# Mutating an antibody Fv against a rhodanese-related sulfurtransferase

The target was a rhodanese-related sulfurtransferase from Rhodospirillales.

Target sequence: MFGWFTNPAAEATLAAHVKLTAPRTIMQWIEDDSVVIVDVREENEWASAHIPGATLMPLSRFNPAAVPVDSSKRLVFHCQSGMRCGMAAAKMVEAGFDGEINRMEGGLMGWRMQGGKIATS

Starting Fv, numbered sequentially along each chain: VH: QVQLVQSGAEVKKPGASVKVSCKASGYTFTKYFIHWVRQAPGQGLEWMGYIDPKDGSTKYAQNFQDRVTMTRDTSISTAYMELSRLRSDDTAVYYCARDFSLLEDNTDGYWGQGTTVTVSS VL: DIVMSQSPSSLSASVGDRVTITCKSSQSLLSDTINVNALAWYQQKPGKSPKLLIYWGSVRLSGVPDRFSGSGSGTDFTLTISSLQPEDFATYYCQQMIGTWTFGQGTKLEIK

Predicted starting complex, target first:
Amino acid sequence: MFGWFTNPAAEATLAAHVKLTAPRTIMQWIEDDSVVIVDVREENEWASAHIPGATLMPLSRFNPAAVPVDSSKRLVFHCQSGMRCGMAAAKMVEAGFDGEINRMEGGLMGWRMQGGKIATS
Amino acid sequence: QVQLVQSGAEVKKPGASVKVSCKASGYTFTKYFIHWVRQAPGQGLEWMGYIDPKDGSTKYAQNFQDRVTMTRDTSISTAYMELSRLRSDDTAVYYCARDFSLLEDNTDGYWGQGTTVTVSS
Amino acid sequence: DIVMSQSPSSLSASVGDRVTITCKSSQSLLSDTINVNALAWYQQKPGKSPKLLIYWGSVRLSGVPDRFSGSGSGTDFTLTISSLQPEDFATYYCQQMIGTWTFGQGTKLEIK
């Protein structure tokens, strides 16, 4: 894979920006109105179950510039299992995003196991 | 459109040096590493090293450490690979290749067309 | 240094066949930071530059047919062509990209 892993600083840069964050922490940020949550799954996955208030931005057409960044709030990416949110985070960092990116531990499954609210469309 | 265009074929005698150029276009030259890879006739791909065009720093494969020099000229978006003390088993096609970007959706232009170097007495 | 072992070195198959090529690395290619593998697959036709098919072990580039798929994680990786086409005649390489590049030895795929 070109890019990230051949640059000696790239892994360190990614690690400095990307954190694995527990669902209970993210629930607290929702209560504090201090988080933007981006779901990078596809429309059909969203329709069957999603976190209320999350923004759908499917990885298949993900544009870092369109992410609704708010410098006063935490940014969270989530997916089902972890890989797609990692790809979204990597795209953000390559595009020049210099803030913290939180990946939700356990994805939507972990969220549900911790009693997180779910919506359907 | 990302494009890497290499200098033309070279015929050299053992003991000589060769310098291959790789001119980049269609992107910001200093943003991505340039790698050099060679392929002897009927053989696989052999990585030689990379250069970071931003600051000129390099990393060389151990087999080439004492004979290869990689440089660049950012004013003309061009990378160079020089191999000294040539011997007949340096006969190969030499490629430049750019690191892959997660933000680009293009499989063309990430590798140069190759430069044939023939070393014969 | 990371060693990449690719097999088979060559194989012959018919149009429509399912083809599997394997690649093993001497150490894990998994990045825990974003849970991706630093592993790519290339196709090379005679006289042409290599062409990237799959990166991060399993992600197809845009324009790569969906009959190509990559799987595996850590040290063991597989490229699968689910229904071989005449244009798939080529040599295939796996590649690791942690700090440096290392290519597998290649697999020459011949179409009967």
């Amino acid at each position: 894979m070109f890019g990230w892993f051949t640059n000696p600083a790239a892994e360190a840069t990614l690690a400095a920006h990307v954190k694995l964050t527990a669902p209970r922490t993210i629930m607290q940020w929702i209560e504090d109105d201090s988080v933007v949550i981006v779901d990078v799954r596809e429309e059909n996955e969203w329709a069957s179950a999603h976190i209320p208030g999350a923004t759908l931005m499917p990885l298949s057409r993900f544009n870092p510039a369109a992410v609704p960044v708010d410098s006063s709030k935490r940014l969270v990416f989530h997916c089902q299992s972890g890989m797609r949110c990692g790809m979204a985070a990597a795209k953000m960092v390559e595009a020049g995003f210099d803030g913290e990116i939180n990946r939700m531990e356990g994805g939507l499954m972990g969220w549900r196991m911790q009693g997180g609210k779910i919506a359907t469309s | 459109q990302v494009q890497l265009v290499q200098s033309g074929a070279e015929v050299k005698k053992p003991g000589a040096s060769v310098k291959v150029s790789c001119k980049a276009s269609g992107y910001t030259f200093t943003k991505y590493f340039i790698h050099w890879v060679r392929q002897a006739p009927g053989q696989g791909l052999e990585w030689m090293g990379y250069i970071d065009p931003k600051d000129g720093s390099t990393k060389y494969a151990q087999n080439f450490q004492d004979r290869v020099t990689m440089t660049r000229d950012t004013s003309i978006s061009t990378a160079y690979m020089e191999l000294s003390r040539l011997r007949s088993d340096d006969t190969a096609v030499y490629y430049c290749a750019r690191d892959f970007s997660l933000l680009e959706d293009n499989t063309d232009g990430y590798w140069g067309q190759g430069t044939t170097v023939t070393v014969s007495s | 240094d990371i060693v990449m072992s690719q097999s088979p070195s060559s194989l012959s198959a018919s149009v429509g066949d399912r083809v599997t090529i394997t690649c093993k690395s001497s150490q894990s290619l998994l990045s825990d930071t974003i849970n991706v593998n630093a592993l790519a697959w290339y196709q090379q036709k005679p006289g042409k530059s290599p062409k990237l098919l799959i990166y991060w072990g399993s992600v197809r580039l845009s324009g790569v047919p969906d009959r190509f798929s990559g799987s595996g994680s850590g040290t063991d990786f597989t490229l699968t062509i689910s229904s071989l086409q005449p244009e798939d005649f080529a040599t295939y390489y796996c590649q690791q990209m942690i700090g440096t590049w290392t290519f597998g030895q290649g697999t020459k795929l011949e179409i009967k």

All structures and binding outcomes here were predicted by computation rather than measured.

## Heavy-chain CDR3 and light-chain CDR1

The first variant combined heavy-chain L103S with light-chain I34L and W101T. The original leucine lay against target K91, E94 and A95, the isoleucine met target L14 and G86, and the tryptophan grazed target T6. Predicted affinity decreased sharply. No reliable bound structure emerged, so the responsible mutation could not be identified.

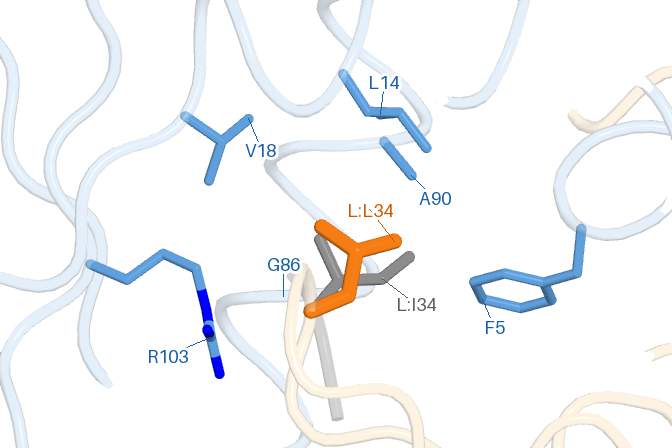
Light-chain I34L near target L14 and G86, with the old side chain gray, the new one orange and target residues blue. These views use one predicted model apiece and draw its polar contacts as dashes; a bond that most other predictions lack is treated as absent in the text.

Next came heavy-chain Y32F, F100L and L103G. The tyrosine had hydrogen-bonded to target E94, the phenylalanine had brushed target F2, and the leucine had covered the helix bearing target K91. The calculation strongly disfavored this variant and could not place it confidently. Losing both a hydroxyl and a leucine side chain may have loosened the hold on that helix.

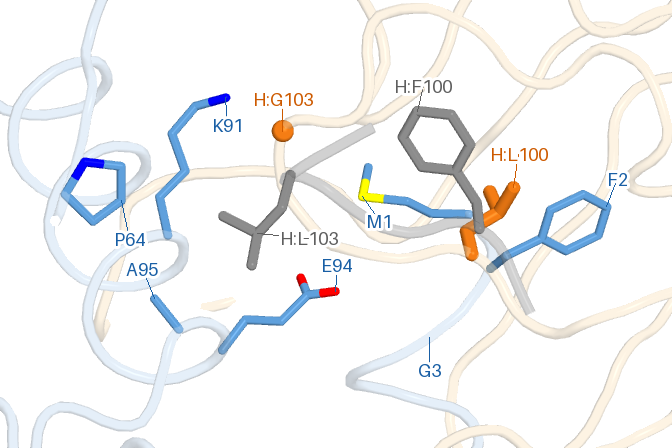
Heavy-chain L103G and F100L, overlaid on the earlier design's pose, near target F2, K91, E94 and A95.

Heavy-chain S101G was tried with light-chain D32K and L39Y. The serine had hydrogen-bonded to target E94, the aspartate had lightly touched target R103, and the leucine had no steady contact. The set was predicted to diminish binding greatly. The binding geometry was uncertain, but a lost hydroxyl and a positive charge near arginine were plausible costs.

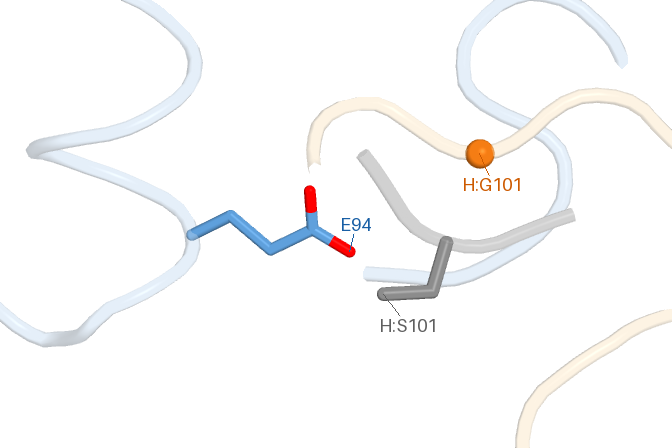
Heavy-chain S101G beside target E94.

## Around light-chain CDR1 and CDR2

Light-chain S31A and Y55N replaced a serine that touched target F5 and hydrogen-bonded to target E11, and a framework tyrosine with no steady partner. The modelled interface deteriorated badly. Alanine kept the F5 contact but had no hydroxyl to offer E11. Heavy-chain Y32 also lost its bond to target E94 as other contacts shifted, suggesting a wider disturbance.

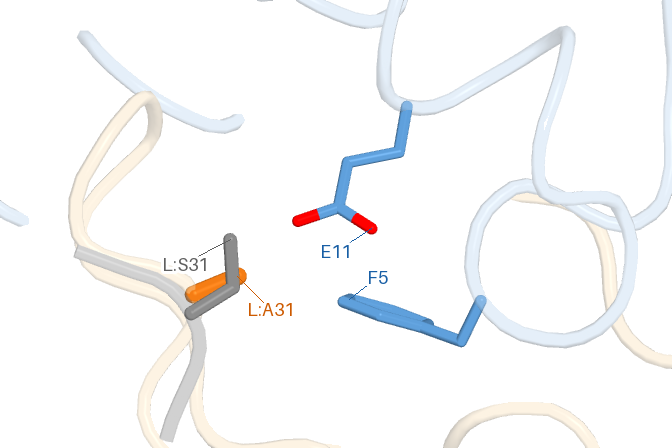
Light-chain S31A with target F5 and E11.

Heavy-chain L103R and light-chain Y55F changed the leucine resting on target K91, E94 and A95, along with the same framework tyrosine. The pair was expected to hurt considerably and gave no dependable pose. Arginine could in principle pair with E94, but it may have been repelled by K91 or fitted the helix less snugly.

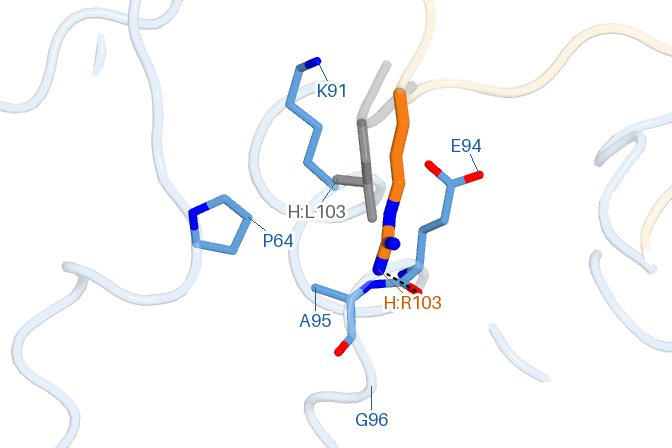
Heavy-chain L103R near target K91, E94 and A95.

Light-chain S31F, T33M and I34G all fell in CDR1. The serine and threonine had hydrogen-bonded to target E11, while the threonine and isoleucine lay against target L14. Predicted affinity decreased steeply, leaving no trustworthy complex to inspect. The loop had given up its hydroxyl partners for E11 and a hydrophobic side chain, any of which could have mattered.

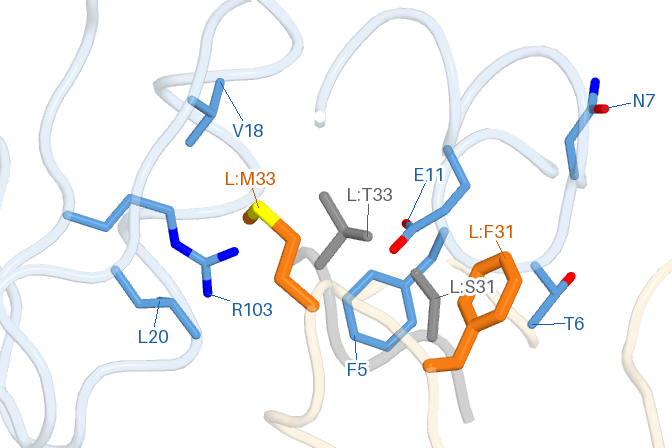
Light-chain T33M and S31F near target F5, E11 and R103.

## The CDR3 loops and their neighbors

Heavy-chain S57D accompanied light-chain M97Q. The serine had no consistent contact, and the methionine shared a backbone hydrogen bond with target T6. Predicted affinity was essentially unchanged, and neither mutation was kept. Glutamine preserved that bond and added another to T6. The tolerance probably reflected a backbone interaction that different side chains could support.

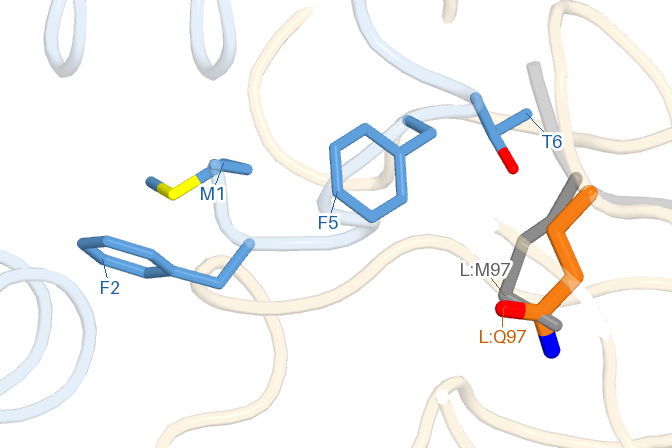
Light-chain M97Q with target F2, F5 and T6.

Heavy-chain L103V shortened the leucine against target K91, E94 and A95, while light-chain A40F enlarged a residue with no steady target contact. This variant was heavily disfavored by the calculation, and its placement was unresolved. Valine may have lacked the necessary reach, or phenylalanine may have crowded the antibody's own structure.

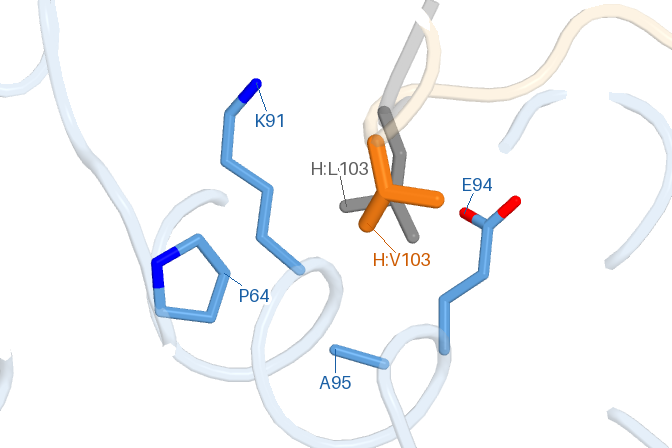
Heavy-chain L103V near target K91, E94 and A95.

Heavy-chain L103F put a ring at that same helix contact, and light-chain W56P replaced a tryptophan lying against target F5 and M87. The pair was predicted to diminish binding. Phenylalanine retained target K91 and E94 but lost A95, while proline held only target M87. Heavy-chain S101 and L102 lost hydrogen bonds to the helix, perhaps because the larger ring displaced their loop.

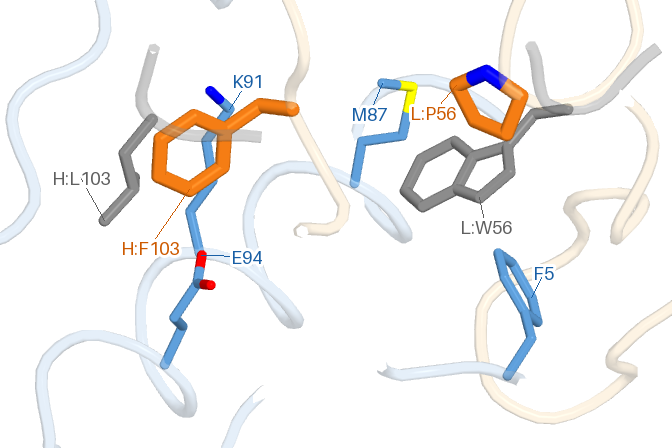
Heavy-chain L103F and light-chain W56P near target F5, M87, K91 and E94, with the old binder overlaid on the new pose.

Heavy-chain R98N and D99P were combined with light-chain I34V. The arginine had no stable target partner, the aspartate touched target G3, and the isoleucine met target L14 and G86. The mutations were expected to hurt severely, and no convincing pose formed. Proline might have distorted the base of heavy-chain CDR3. The starting Fv remained the best design so far.

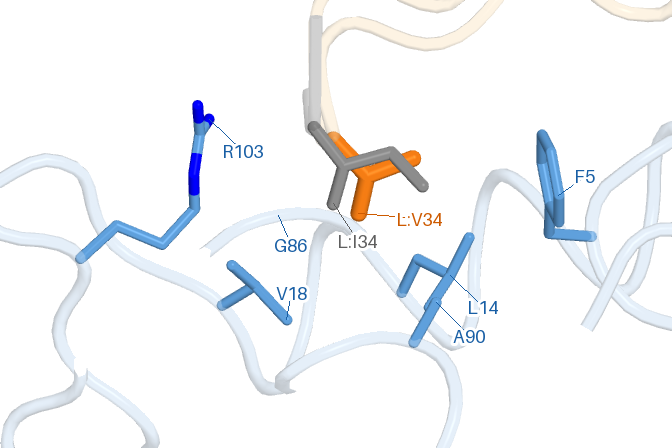
Light-chain I34V near target F5, L14 and G86.

## Facing the target's N-terminal region

Light-chain T33I and W56Y came next. The threonine had hydrogen-bonded to target E11 and, through its backbone, to target R103, while touching L14 and A15. The tryptophan had contacted target F5 and M87. The pair was predicted to boost binding, and this became the best design so far.

Isoleucine gave up those hydrogen bonds but nestled against target W4, E11, L14 and A15. Tyrosine kept the tryptophan's partners, reached target F2 and hydrogen-bonded to target W4. Light-chain Y55 also engaged target F2 and M87. Better coverage of this largely hydrophobic surface probably helped, though neither mutation could be credited alone.

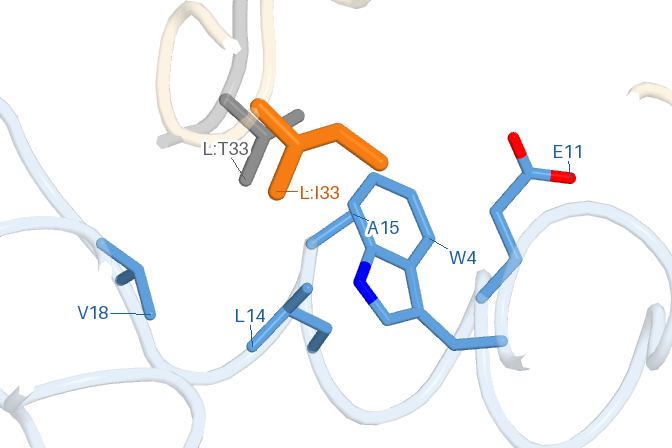
Light-chain T33I among target W4, E11, L14 and A15.

On that background, heavy-chain S101N and light-chain Y55W enlarged the serine bonded to target E94 and the tyrosine now against target F2 and M87. The modelled interface deteriorated markedly. Asparagine only grazed E94, tryptophan made no steady contact, and heavy-chain Y32 lost its own bond to E94. One or both sites apparently accommodated extra bulk poorly.

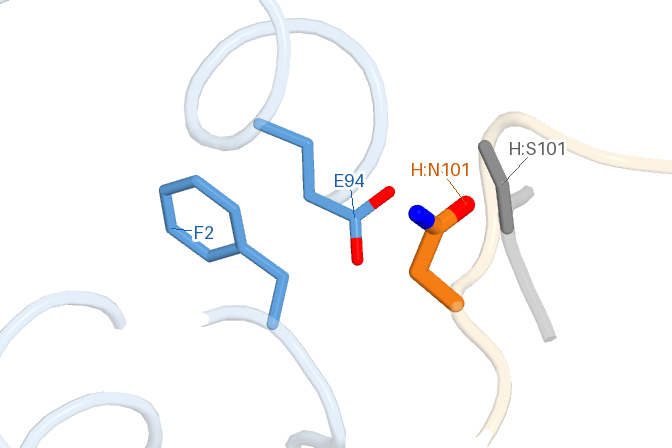
Heavy-chain S101N with target F2 and E94.

Heavy-chain Y50F and light-chain N35G altered marginal contacts: the tyrosine skimmed target T6 and P8, and the asparagine target R103. Predicted affinity decreased, and the pair was dropped. Phenylalanine settled against target T6, while glycine brushed target M83 and R103. Heavy-chain F100 and L102 lost contacts with target F2 as heavy-chain K31 and Y32 gained them, leaving no clear explanation.

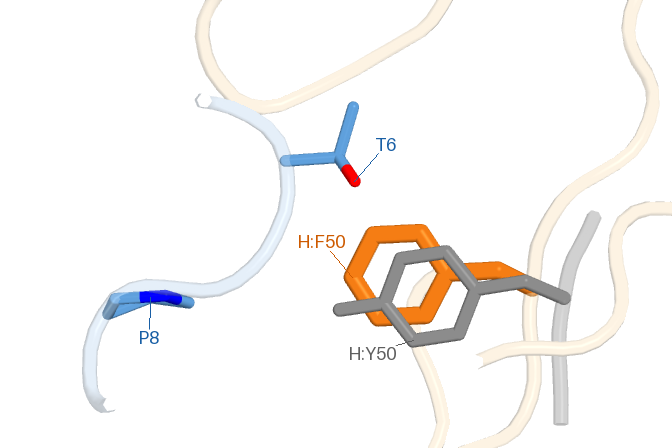
Heavy-chain Y50F beside target T6 and P8.

## Light-chain CDR3 and CDR1

Another variant carried light-chain I34L, M97D and W101V. In the best design so far, the isoleucine touched target W4, L14, V18 and G86. The methionine lay against target F2 and F5 and bonded to the T6 backbone, while the tryptophan scarcely reached T6. The calculation favored this variant, and all three mutations were carried forward.

Leucine contacted target F5, L14, G86 and A90. Aspartate kept the T6 bond and accepted a hydrogen bond from the backbone of target G3. Valine joined heavy-chain H35 and A97 around target F2, suggesting that removing the bulky tryptophan had opened room for that ring between the antibody chains.

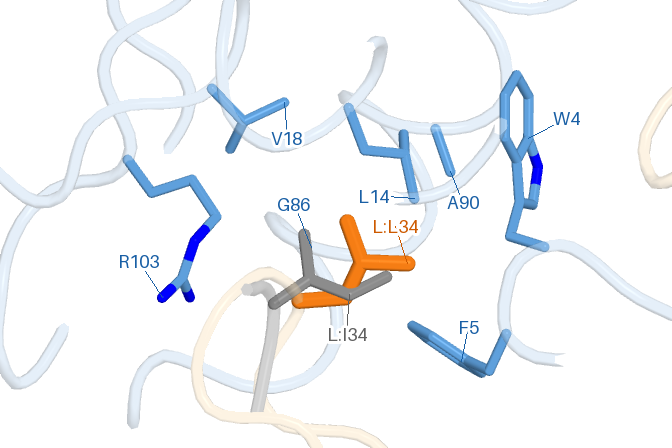
Light-chain I34L among target F5, L14, G86 and A90.

Light-chain S31N, L34I and N35G followed. At this stage the serine touched target F5 without bonding to E11, the leucine met target F5, L14, G86 and A90, and the asparagine grazed target G82, M83 and R103. The modelled interface improved, and the mutations were kept.

Light-chain N31 retained F5 and hydrogen-bonded to target E11, plausibly through its longer reach. The restored isoleucine kept the leucine's partners and added a backbone bond to target R103. Glycine made only faint contacts and may have let the loop adjust, although light-chain N35G had also appeared in a disfavored variant.

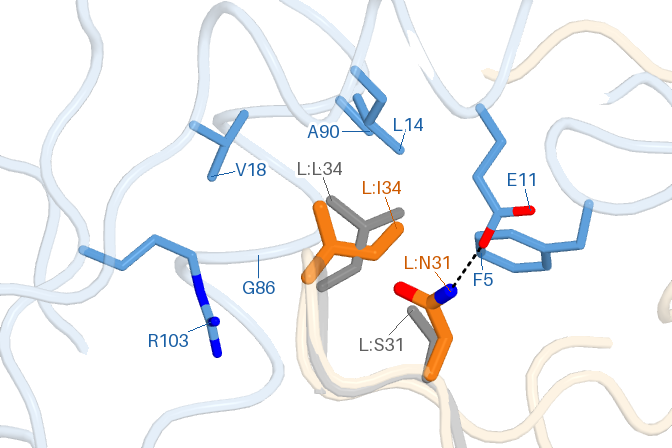
Light-chain L34I and S31N near target F5, E11, L14 and R103.

## The whole interface

This last variant was the best overall, with a confidently modelled interface and a large predicted gain over the start. It carried light-chain S31N, T33I, N35G, W56Y, M97D and W101V, with the heavy chain unchanged.

Final sequence: VH: QVQLVQSGAEVKKPGASVKVSCKASGYTFTKYFIHWVRQAPGQGLEWMGYIDPKDGSTKYAQNFQDRVTMTRDTSISTAYMELSRLRSDDTAVYYCARDFSLLEDNTDGYWGQGTTVTVSS VL: DIVMSQSPSSLSASVGDRVTITCKSSQSLLNDIIGVNALAWYQQKPGKSPKLLIYYGSVRLSGVPDRFSGSGSGTDFTLTISSLQPEDFATYYCQQDIGTVTFGQGTKLEIK

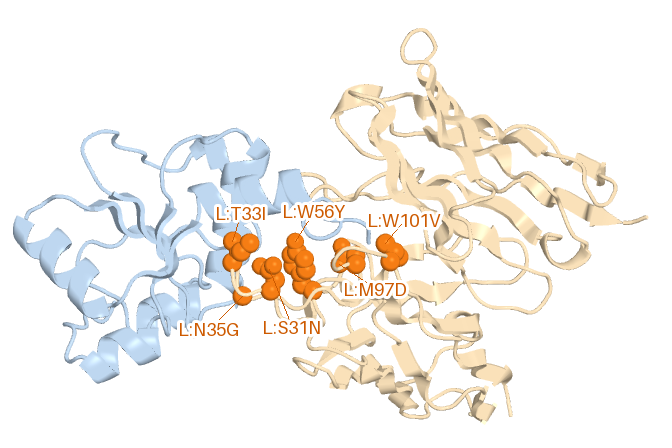
The final complex, with the target pale blue, the binder pale orange and side chains that differ from the start as orange spheres.

At the target helix spanning A90 to A95, the predictions favored a small hydrogen-bond donor, heavy-chain S101, for E94, with heavy-chain L102 and L103 supplying nonpolar cover. Near target E11, L14 and A15, they favored a polar donor at light-chain 31 beside isoleucines at 33 and 34.

The target's N-terminus was best accommodated by tyrosines at light-chain 55 and 56 against M1 and nearby M87, a compact valine at light-chain 101 for F2, and an aspartate at light-chain 97 for the G3 backbone. Backbone bonds from light-chain 97 and 99 held target T6 and F5.

The calculations argued against replacing heavy-chain S101 or L103 or light-chain Y55, making light-chain 31 nonpolar, and putting proline at heavy-chain 99 or light-chain 56. Since every variant combined mutations, these preferences remained inferences about individual positions.